# Mutations in a minibinder against a GNAT family acetyltransferase

The target was an acetyltransferase (GNAT) family protein from Flavobacteriaceae.

Target sequence: MDKIASYTIRHITGEETYPVRHPVLRAGLPLSTCRFEGDDATSTFHVGLYIDQTLAGVVTMLESRHTLFGAERQFQLRGMAVLPEFQKKGLGQVLVREAEEEVKKRGGNFIWMNARKVALPFYERLGYVITGTEFVIKTAGPHYVMYKMW

Starting binder sequence: SSEEEKQRLLARVNMLLRMISMLKRRAEETDDPEERARIEAIIRELEAQLNRVFTELMERFGLGQNNKKEQQ

Computed backbone of the complex, before any changes:
Amino acid sequence: MDKIASYTIRHITGEETYPVRHPVLRAGLPLSTCRFEGDDATSTFHVGLYIDQTLAGVVTMLESRHTLFGAERQFQLRGMAVLPEFQKKGLGQVLVREAEEEVKKRGGNFIWMNARKVALPFYERLGYVITGTEFVIKTAGPHYVMYKMW
Amino acid sequence: SSEEEKQRLLARVNMLLRMISMLKRRAEETDDPEERARIEAIIRELEAQLNRVFTELMERFGLGQNNKKEQQ
């Protein structure tokens, strides 16, 4: 049984994600590596999840086409991260679901990602489907393409 | 030709995605559990077909290679 702590959801800027992106996704690397291509695009949005006044988790959705998919309005999920002290409390699920609702409000019906192999069970529980075969991203390990559509 | 076969596979992707999207909407709209289960079974079959087409496009034509360099 997941018991979810009290939280606040805000839409934030790309730079506001860095305090979470850096320690979780880019530890030991220059802060500049936290800037993702497309962070400032008009169609991109970033969701921040706060516990009290602390930014605990982030996720980004950008309009980005994967060459395998034929859908016209595709969003790519990137930068999903929860600070270690807030992990395993159901907050990642909240982040993804909030971002999905915003994609729907913007008229999108297709989300894809390059998911880390260890995250497959998490995204599968949220209705994402594995496609293709395993591939390795240098420095980040084994991945699969996953998608969800409505 | 090789290009014609690639385009046929891409057209099949588009068709399957549209069918899955329509069926998912129907499954969300029905209150009948038996009808929902029937629709979901069809969706699973279509997703399996889609995955086979994706695999063929990736293996035979290299599609998706540029998309593999960005981590979640």
């Amino acid at each position: 049984m997941d018991k979810i702590a009290s939280y606040t959801i805000r839409h934030i800027t790309g730079e506001e994600t860095y305090p979470v992106r850096h320690p979780v996704l880019r530890a030991g690397l220059p802060l500049s590596t936290c800037r993702f291509e497309g962070d400032d695009a008009t169609s991109t949005f970033h969701v921040g999840l706060y516990i009290d006044q602390t930014l605990a988790g982030v996720v980004t959705m950008l309009e980005s086409r994967h060459t395998l998919f034929g859908a016209e309005r595709q969003f790519q999920l990137r930068g999903m991260a929860v600070l270690p002290e807030f992990q395993k409390k159901g907050l990642g699920q909240v982040l993804v679901r909030e971002a999905e609702e915003e994609v729907k409000k913007r008229g999108g019906n297709f989300i894809w990602m390059n998911a880390r192999k260890v995250a497959l069970p998490f995204y599968e529980r949220l209705g994402y489907v594995i496609t293709g075969t395993e591939f390795v991203i240098k420095t980040a390990g084994p991945h699969y393409v996953m998608y969800k559509m409505w | 030709s090789s290009e014609e076969e690639k385009q046929r596979l891409l057209a099949r992707v588009n068709m399957l995605l549209r069918m899955i999207s329509m069926l998912k909407r129907r499954a969300e709209e029905t209150d009948d559990p038996e009808e929902r289960a029937r629709i979901e079974a069809i969706i699973r079959e279509l997703e399996a077909q889609l995955n086979r087409v994706f695999t063929e496009l990736m293996e035979r034509f290299g599609l998706g290679q540029n998309n593999k360099k960005e981590q979640q």

All structures and binding outcomes described here were computational predictions, and none was measured.

## Glu47Pro

Glu47Pro in the binder was predicted to weaken binding to the target. Glu47, in the second helix, had rested against target Val129, and the mutant could not be placed reliably. Proline lacks a backbone amide hydrogen and may have distorted the helix. The starting design remained the current lead.

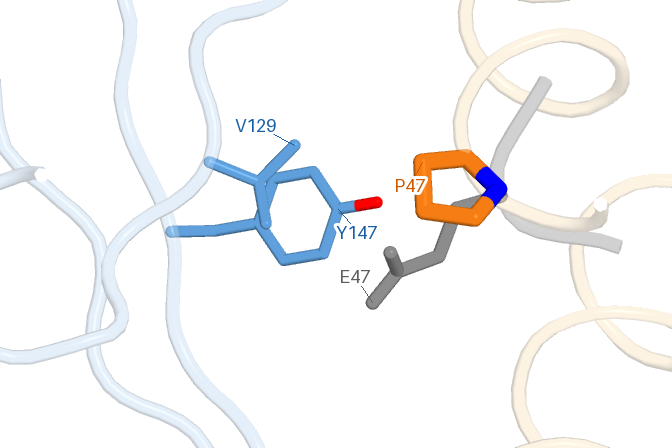
Glu47Pro with target Val129 and Tyr147, showing the old side chain in gray, the new one in orange and target residues in blue. Each close-up shows one of several predicted models, with close polar atoms joined by dashes; the text follows the consensus of the predictions, so the two can differ.

## Met58Gln

With Met58Gln, the modelled interaction was strongly favoured. Met58, in the second helix, had touched target Leu68. Glutamine instead lay against target Gly132 and hydrogen-bonded to the backbone and side chain of Thr133. An amide can both donate and accept hydrogen bonds, which probably suited this polar loop. This design became the current lead.

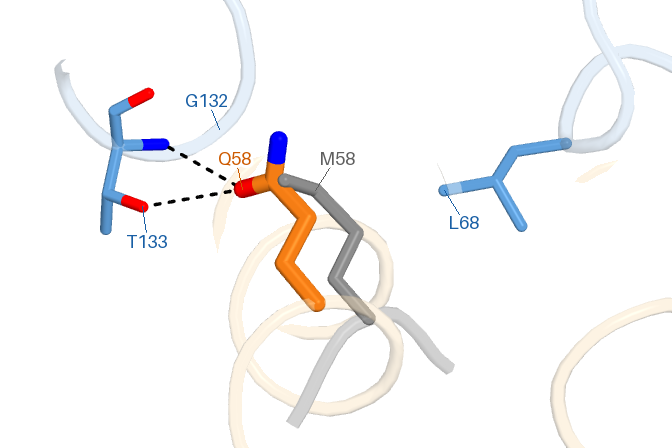
Met58Gln with target Leu68, Gly132 and Thr133.

## Ser21Arg + Phe54His + Glu70Arg

The Ser21Arg + Phe54His + Glu70Arg design was expected to bind far more loosely and was set aside. No dependable complex emerged. In the current lead, Ser21 only grazed the target, Phe54 nestled among target residues including Leu68, Phe69 and Val145, and Glu70 formed a salt bridge with target Arg78. A polar ring in a hydrophobic patch or a reversed charge could each have contributed.

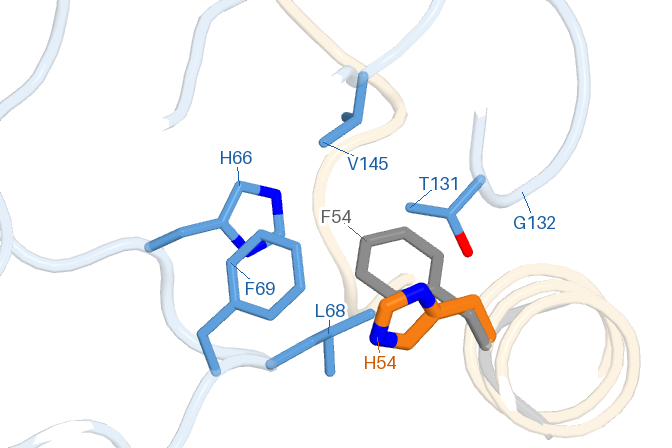
Phe54His, laid onto the earlier design's pose, with target His66, Leu68, Phe69, Thr131, Gly132 and Val145.

## Leu17Trp

Predicted binding by the Leu17Trp design trailed far behind that of the current lead. Leu17, in the first helix, had fitted against target Phe69, Phe110 and Met149. Tryptophan exchanged Phe69 for target Gly70 and Ala71, while binder Leu10, Asn14 and Gln58 lost contacts. The indole was probably too bulky and shifted the helices, and leucine stayed.

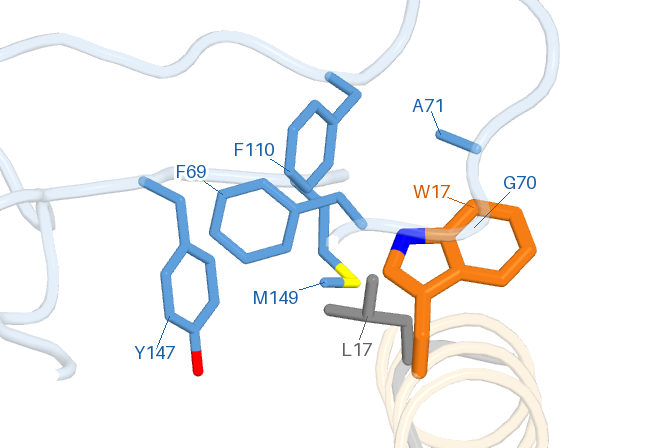
Leu17Trp with target Phe69, Gly70, Ala71, Phe110, Tyr147 and Met149.

## Ser21Arg + Asn51Ser + Gln71Ser

With Ser21Arg + Asn51Ser + Gln71Ser, computed affinity decreased, and the current lead stood. Arg21 gained a salt bridge to target Glu72 and a hydrogen bond to the Trp150 backbone, while Ser51 preserved the bond to the backbone of target Gly132. In the binder's tail, position 71 traded target Arg78 and Ala140 for His143. These mostly plausible contacts did not reveal which mutation was costly.

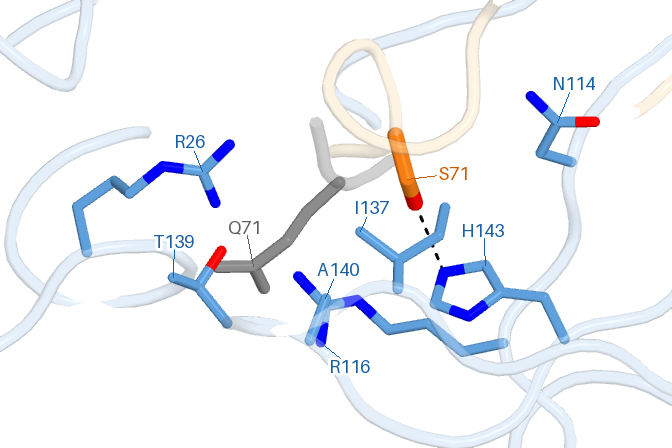
Gln71Ser with target Arg26, Asn114, Arg116, Ile137, Thr139, Ala140 and His143.

## Leu50Ala

As for Leu50Ala, the design was predicted to bind much worse and was dropped. Leu50, in the second helix, had leaned on target Tyr147, whereas alanine held no lasting contact. Binder Leu17 also lost target Phe69 and Phe110, suggesting that the bulk of Leu50 helped seat the neighbouring helix.

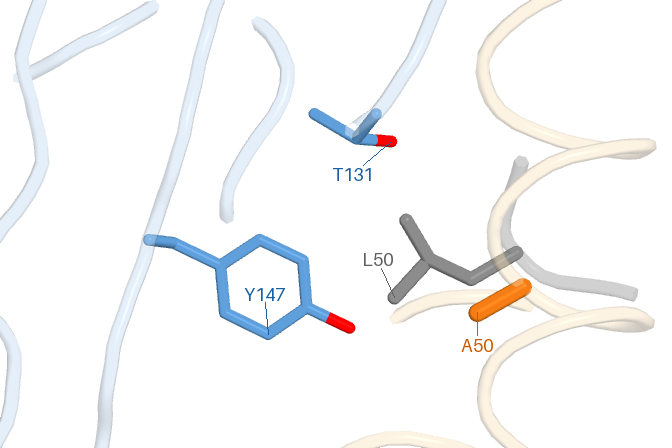
Leu50Ala with target Thr131 and Tyr147.

## Lys24Ser

Lys24Ser weakened the modelled binding and was not kept. Lys24, in the first helix, had lain against target Met149, a contact serine did not maintain. Lysine carries a hydrocarbon stem beneath its charge, and this probably helped cover the nonpolar methionine.

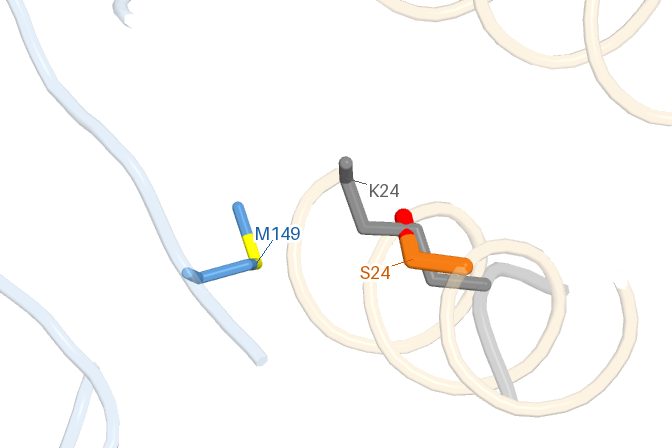
Lys24Ser with target Met149.

## Lys69Leu

Under Lys69Leu, the predicted interaction was essentially unaffected. Lys69, in the tail, had only brushed target Ile137. Leu69 formed hydrogen bonds to target Gln76 and Arg78 through its backbone, which suggested a repositioned tail more than a site suited to leucine. The current lead kept its lysine.

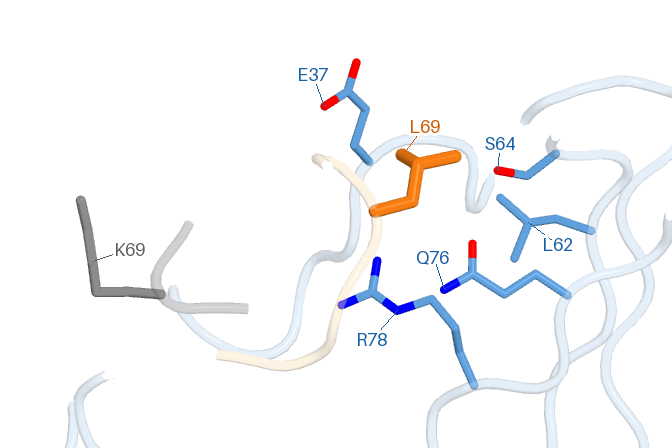
Lys69Leu, with the old binder laid onto the new pose, beside target Glu37, Leu62, Ser64, Gln76 and Arg78.

## Gln58Glu

The Gln58Glu design was expected to hold the target far more loosely. Glutamate lost the contact with target Gly132 and the hydrogen bonds to Thr133, and several contacts of the binder's first helix also disappeared. Although shaped like glutamine, glutamate is charged and has no side-chain donor, so the neutral amide appeared to be what this loop required. Gln58 was retained.

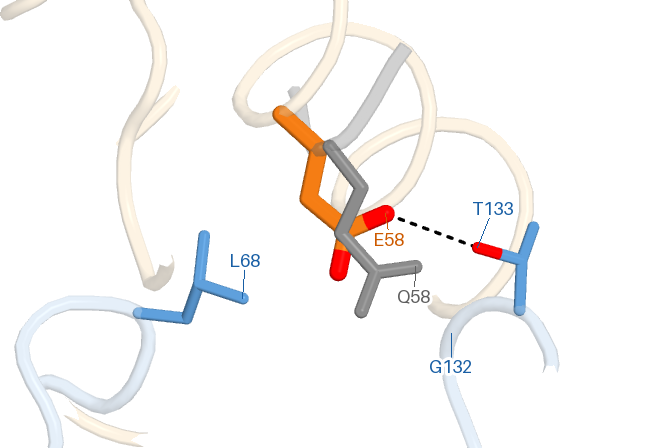
Gln58Glu with target Leu68, Gly132 and Thr133.

## Phe54Val

Computed binding by the Phe54Val design resembled that of the current lead, which stayed in place. From the second helix, valine still reached target Leu68, Thr131 and Gly132, but no longer His66, Phe69 or Val145. A smaller hydrophobic group apparently sufficed, despite the ring's broad footprint.

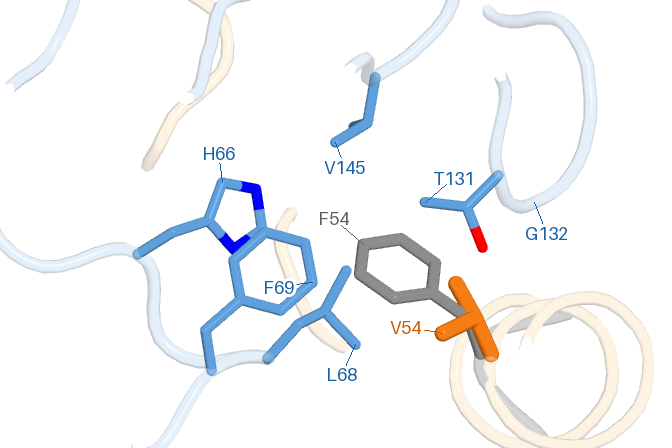
Phe54Val with target His66, Leu68, Phe69, Thr131, Gly132 and Val145.

## Ala11Arg

With Ala11Arg, predicted affinity roughly matched that of the current lead. Neither residue at this first-helix position engaged the target consistently, which probably explained why added size and charge mattered little. The mutation was not carried forward.

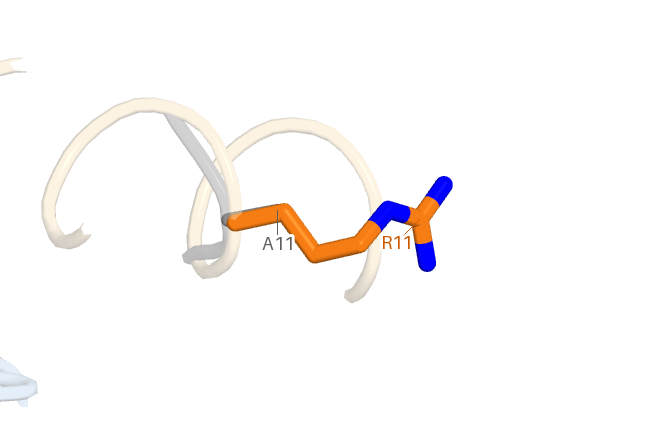
Ala11Arg, with no target residue near enough to be drawn.

## Ser21Arg + Glu47Gln + Lys68Ala

As for Ser21Arg + Glu47Gln + Lys68Ala, the design was predicted to bind better and became the current lead. Where Ser21 had scarcely reached the target, arginine extended from the first helix along target Met149 and Trp150 and hydrogen-bonded to the backbones of Asn109 and Trp150. Gln47 stayed against target Val129, Ala68 remained marginal in the tail, and binder Asn51 gained contact with target Thr131.

Arginine's long stem and donor-rich tip seemed well matched to this site. It was never tested alone, however, and had also appeared in a less favourable combination, so the gain could be assigned only to the set.

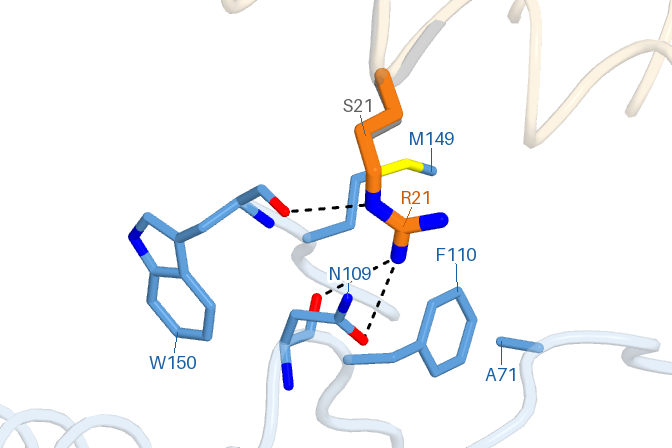
Ser21Arg with target Ala71, Asn109, Phe110, Met149 and Trp150.

## Gln47Tyr

Gln47Tyr greatly weakened predicted binding and was discarded. Tyrosine kept target Val129 and added Tyr147, and other new contacts formed nearby. However, binder Arg21 lost its bond to target Asn109, and binder Phe54 parted from target His66 and Gly132. The large ring may have pushed the helices into a poorer fit.

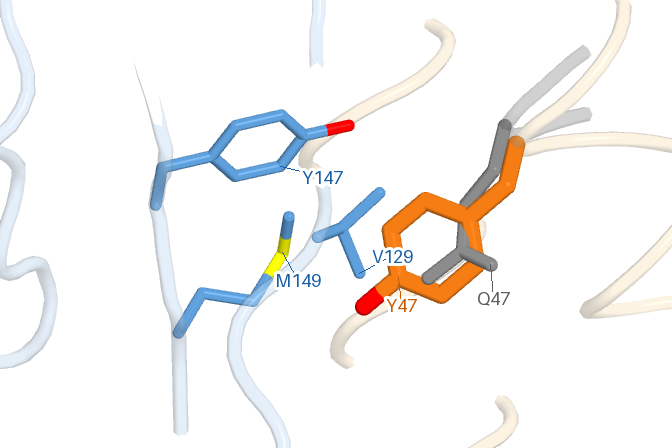
Gln47Tyr with target Val129, Tyr147 and Met149.

## Arg21Ser + Gln58Met + Ala68Lys

Under Arg21Ser + Gln58Met + Ala68Lys, the modelled interaction was strongly disfavoured, and the current lead stood. These reversions restored the starting sequence except for Gln47. Ser21 kept only a hydrogen bond to the backbone of target Trp150, Met58 left target Thr133 for Leu68, and binder Lys68 met target Phe135. The earlier single mutations at position 58 made the lost amide a likely contributor.

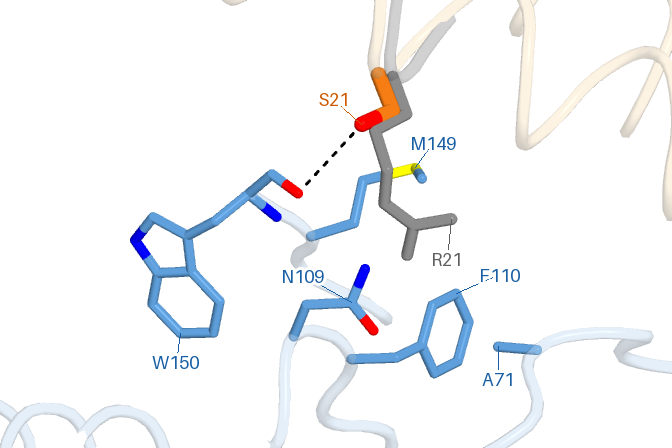
Arg21Ser with target Ala71, Asn109, Phe110, Met149 and Trp150.

## Lys24Arg + Gln47Lys + Leu50Ile

With Lys24Arg + Gln47Lys + Leu50Ile, computed affinity fell sharply, and none of the mutations was kept. Lys24 and Gln47 had touched target Met149 and Val129, respectively, while Leu50 by now only skimmed target Thr131 and Tyr147. Altered charge or isoleucine's branching near the backbone might have disturbed this region, but the mutant's placement was too uncertain for contacts to explain the loss.

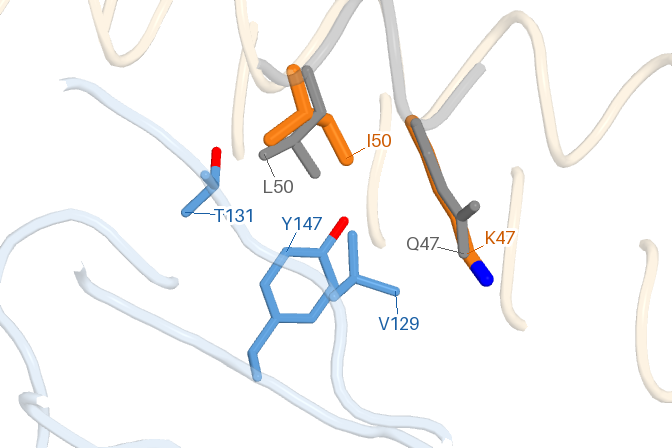
Gln47Lys + Leu50Ile with target Val129, Thr131 and Tyr147.

## Asn67Glu

Predicted binding by the Asn67Glu design was close to that of the current lead, which was retained. Asn67 had hydrogen-bonded to the target in the starting complex, but by this stage it had no persistent partner, and glutamate found none either. This part of the tail was probably only loosely positioned.

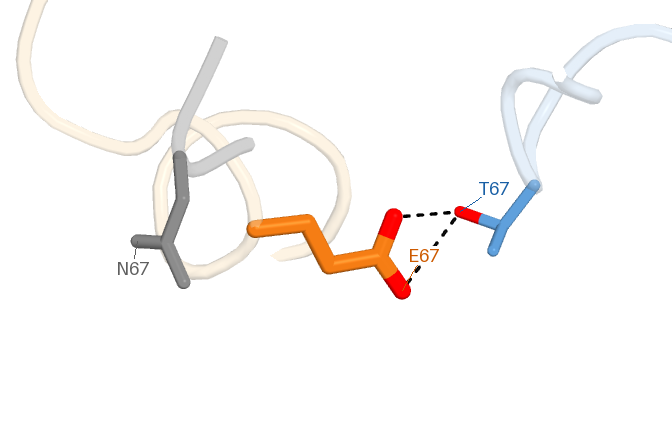
Asn67Glu, with the old binder laid onto the new pose, beside target Thr67.

## Phe54Tyr + Gln71Trp + Gln72Ile

For Phe54Tyr + Gln71Trp + Gln72Ile, expected affinity dropped far below that of the current lead, and the design was set aside. Tyr54 retained target Leu68, Phe69 and Thr131 but lost His66, Gly132 and Val145. The terminal glutamines had rested on target Arg78, Asn114 and Arg116, whereas their replacements made only glancing contacts. Either the added hydroxyl or hydrophobic groups at a polar surface could have been responsible.

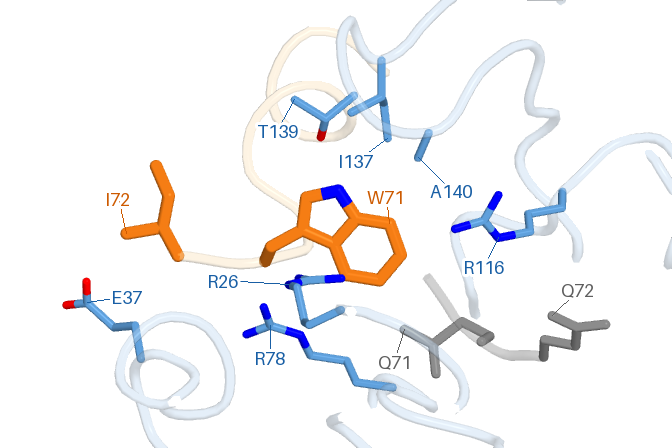
Gln71Trp + Gln72Ile, with the old binder laid onto the new pose, beside target Arg26, Glu37, Arg78, Arg116, Ile137, Thr139 and Ala140.

## Leu10Phe + Ile20Phe + Leu57Met

The Leu10Phe + Ile20Phe + Leu57Met design ended up with much worse predicted binding and was not adopted. Phe20 and Met57 kept their respective target partners, Met149 and Leu68, but Phe10 lost Leu68. Although binder Asn51 gained hydrogen bonds, Leu17 separated from target Phe69 and Phe110. Added aromatic bulk may have unseated the first helix, though no mutation was isolated.

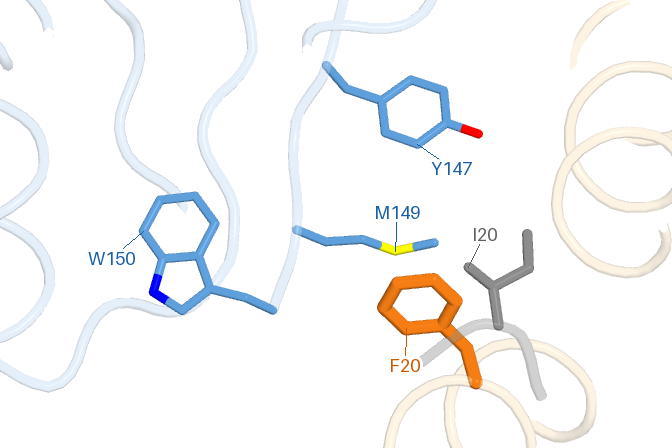
Ile20Phe with target Tyr147, Met149 and Trp150.

## Glu59Gln

Glu59Gln left predicted binding about as it was and was not carried forward. Both residues at this second-helix position merely grazed target Thr133. The choice between acid and amide, so consequential at position 58, seemed unimportant where the side chain was hardly engaged.

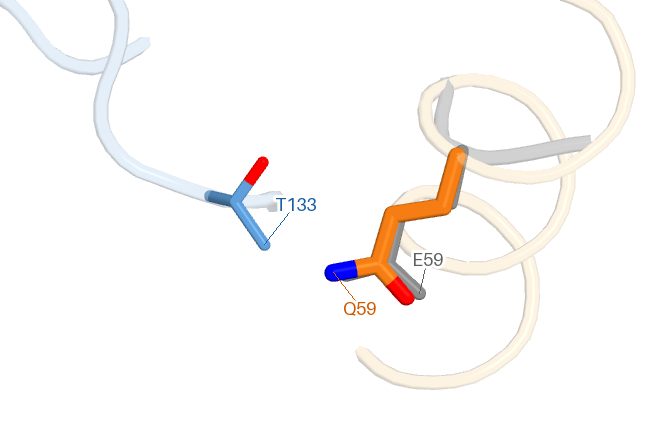
Glu59Gln with target Thr133.

## The final design

The best design overall carried Ser21Arg + Glu47Gln + Met58Gln + Lys68Ala. It was predicted to bind far better than the starting binder, and its interface was modelled with confidence.

Final binder sequence: SSEEEKQRLLARVNMLLRMIRMLKRRAEETDDPEERARIEAIIRELQAQLNRVFTELQERFGLGQNNAKEQQ

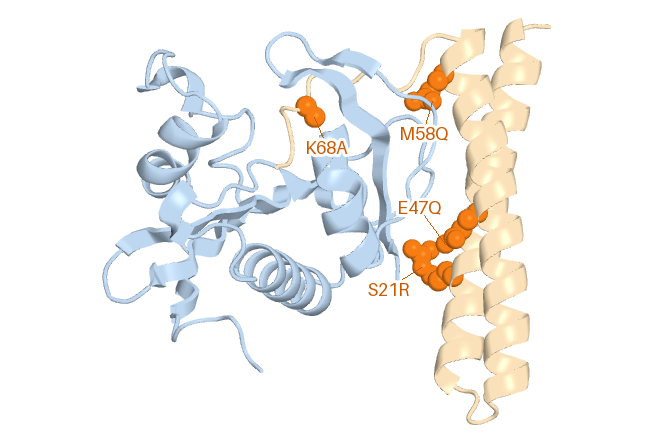
The whole final complex, with the target in pale blue, the binder in pale orange and side chains that differ from the start as orange spheres.

## What the target wanted from a binder

The predictions favoured two helices presenting medium-sized nonpolar side chains to target Leu68, Phe69, Phe110, Tyr147 and Met149. Leucine was much preferred to tryptophan at binder position 17 and to alanine at position 50. Position 54 accepted phenylalanine or valine, and position 24 did better with lysine's long stem than with serine. Binder Leu10, Ile20 and Leu57 completed this surface, although they were changed only together.

The clearest polar preference was for a neutral amide at binder position 58, hydrogen-bonded to target Thr133; methionine and glutamate both fared far worse. Arg21, reaching the backbones of target Asn109 and Trp150, was favoured in combination with binder Gln47 and Ala68.

The predictions argued against proline or tyrosine at position 47 and against the designs that added aromatic bulk to the first helix. Single mutations at binder positions 11, 59, 67 and 69 made little difference. The polar residues at positions 70 to 72 lay against target arginines, and every design that altered them had weaker predicted binding, but always alongside other mutations, so keeping them was only a tentative preference.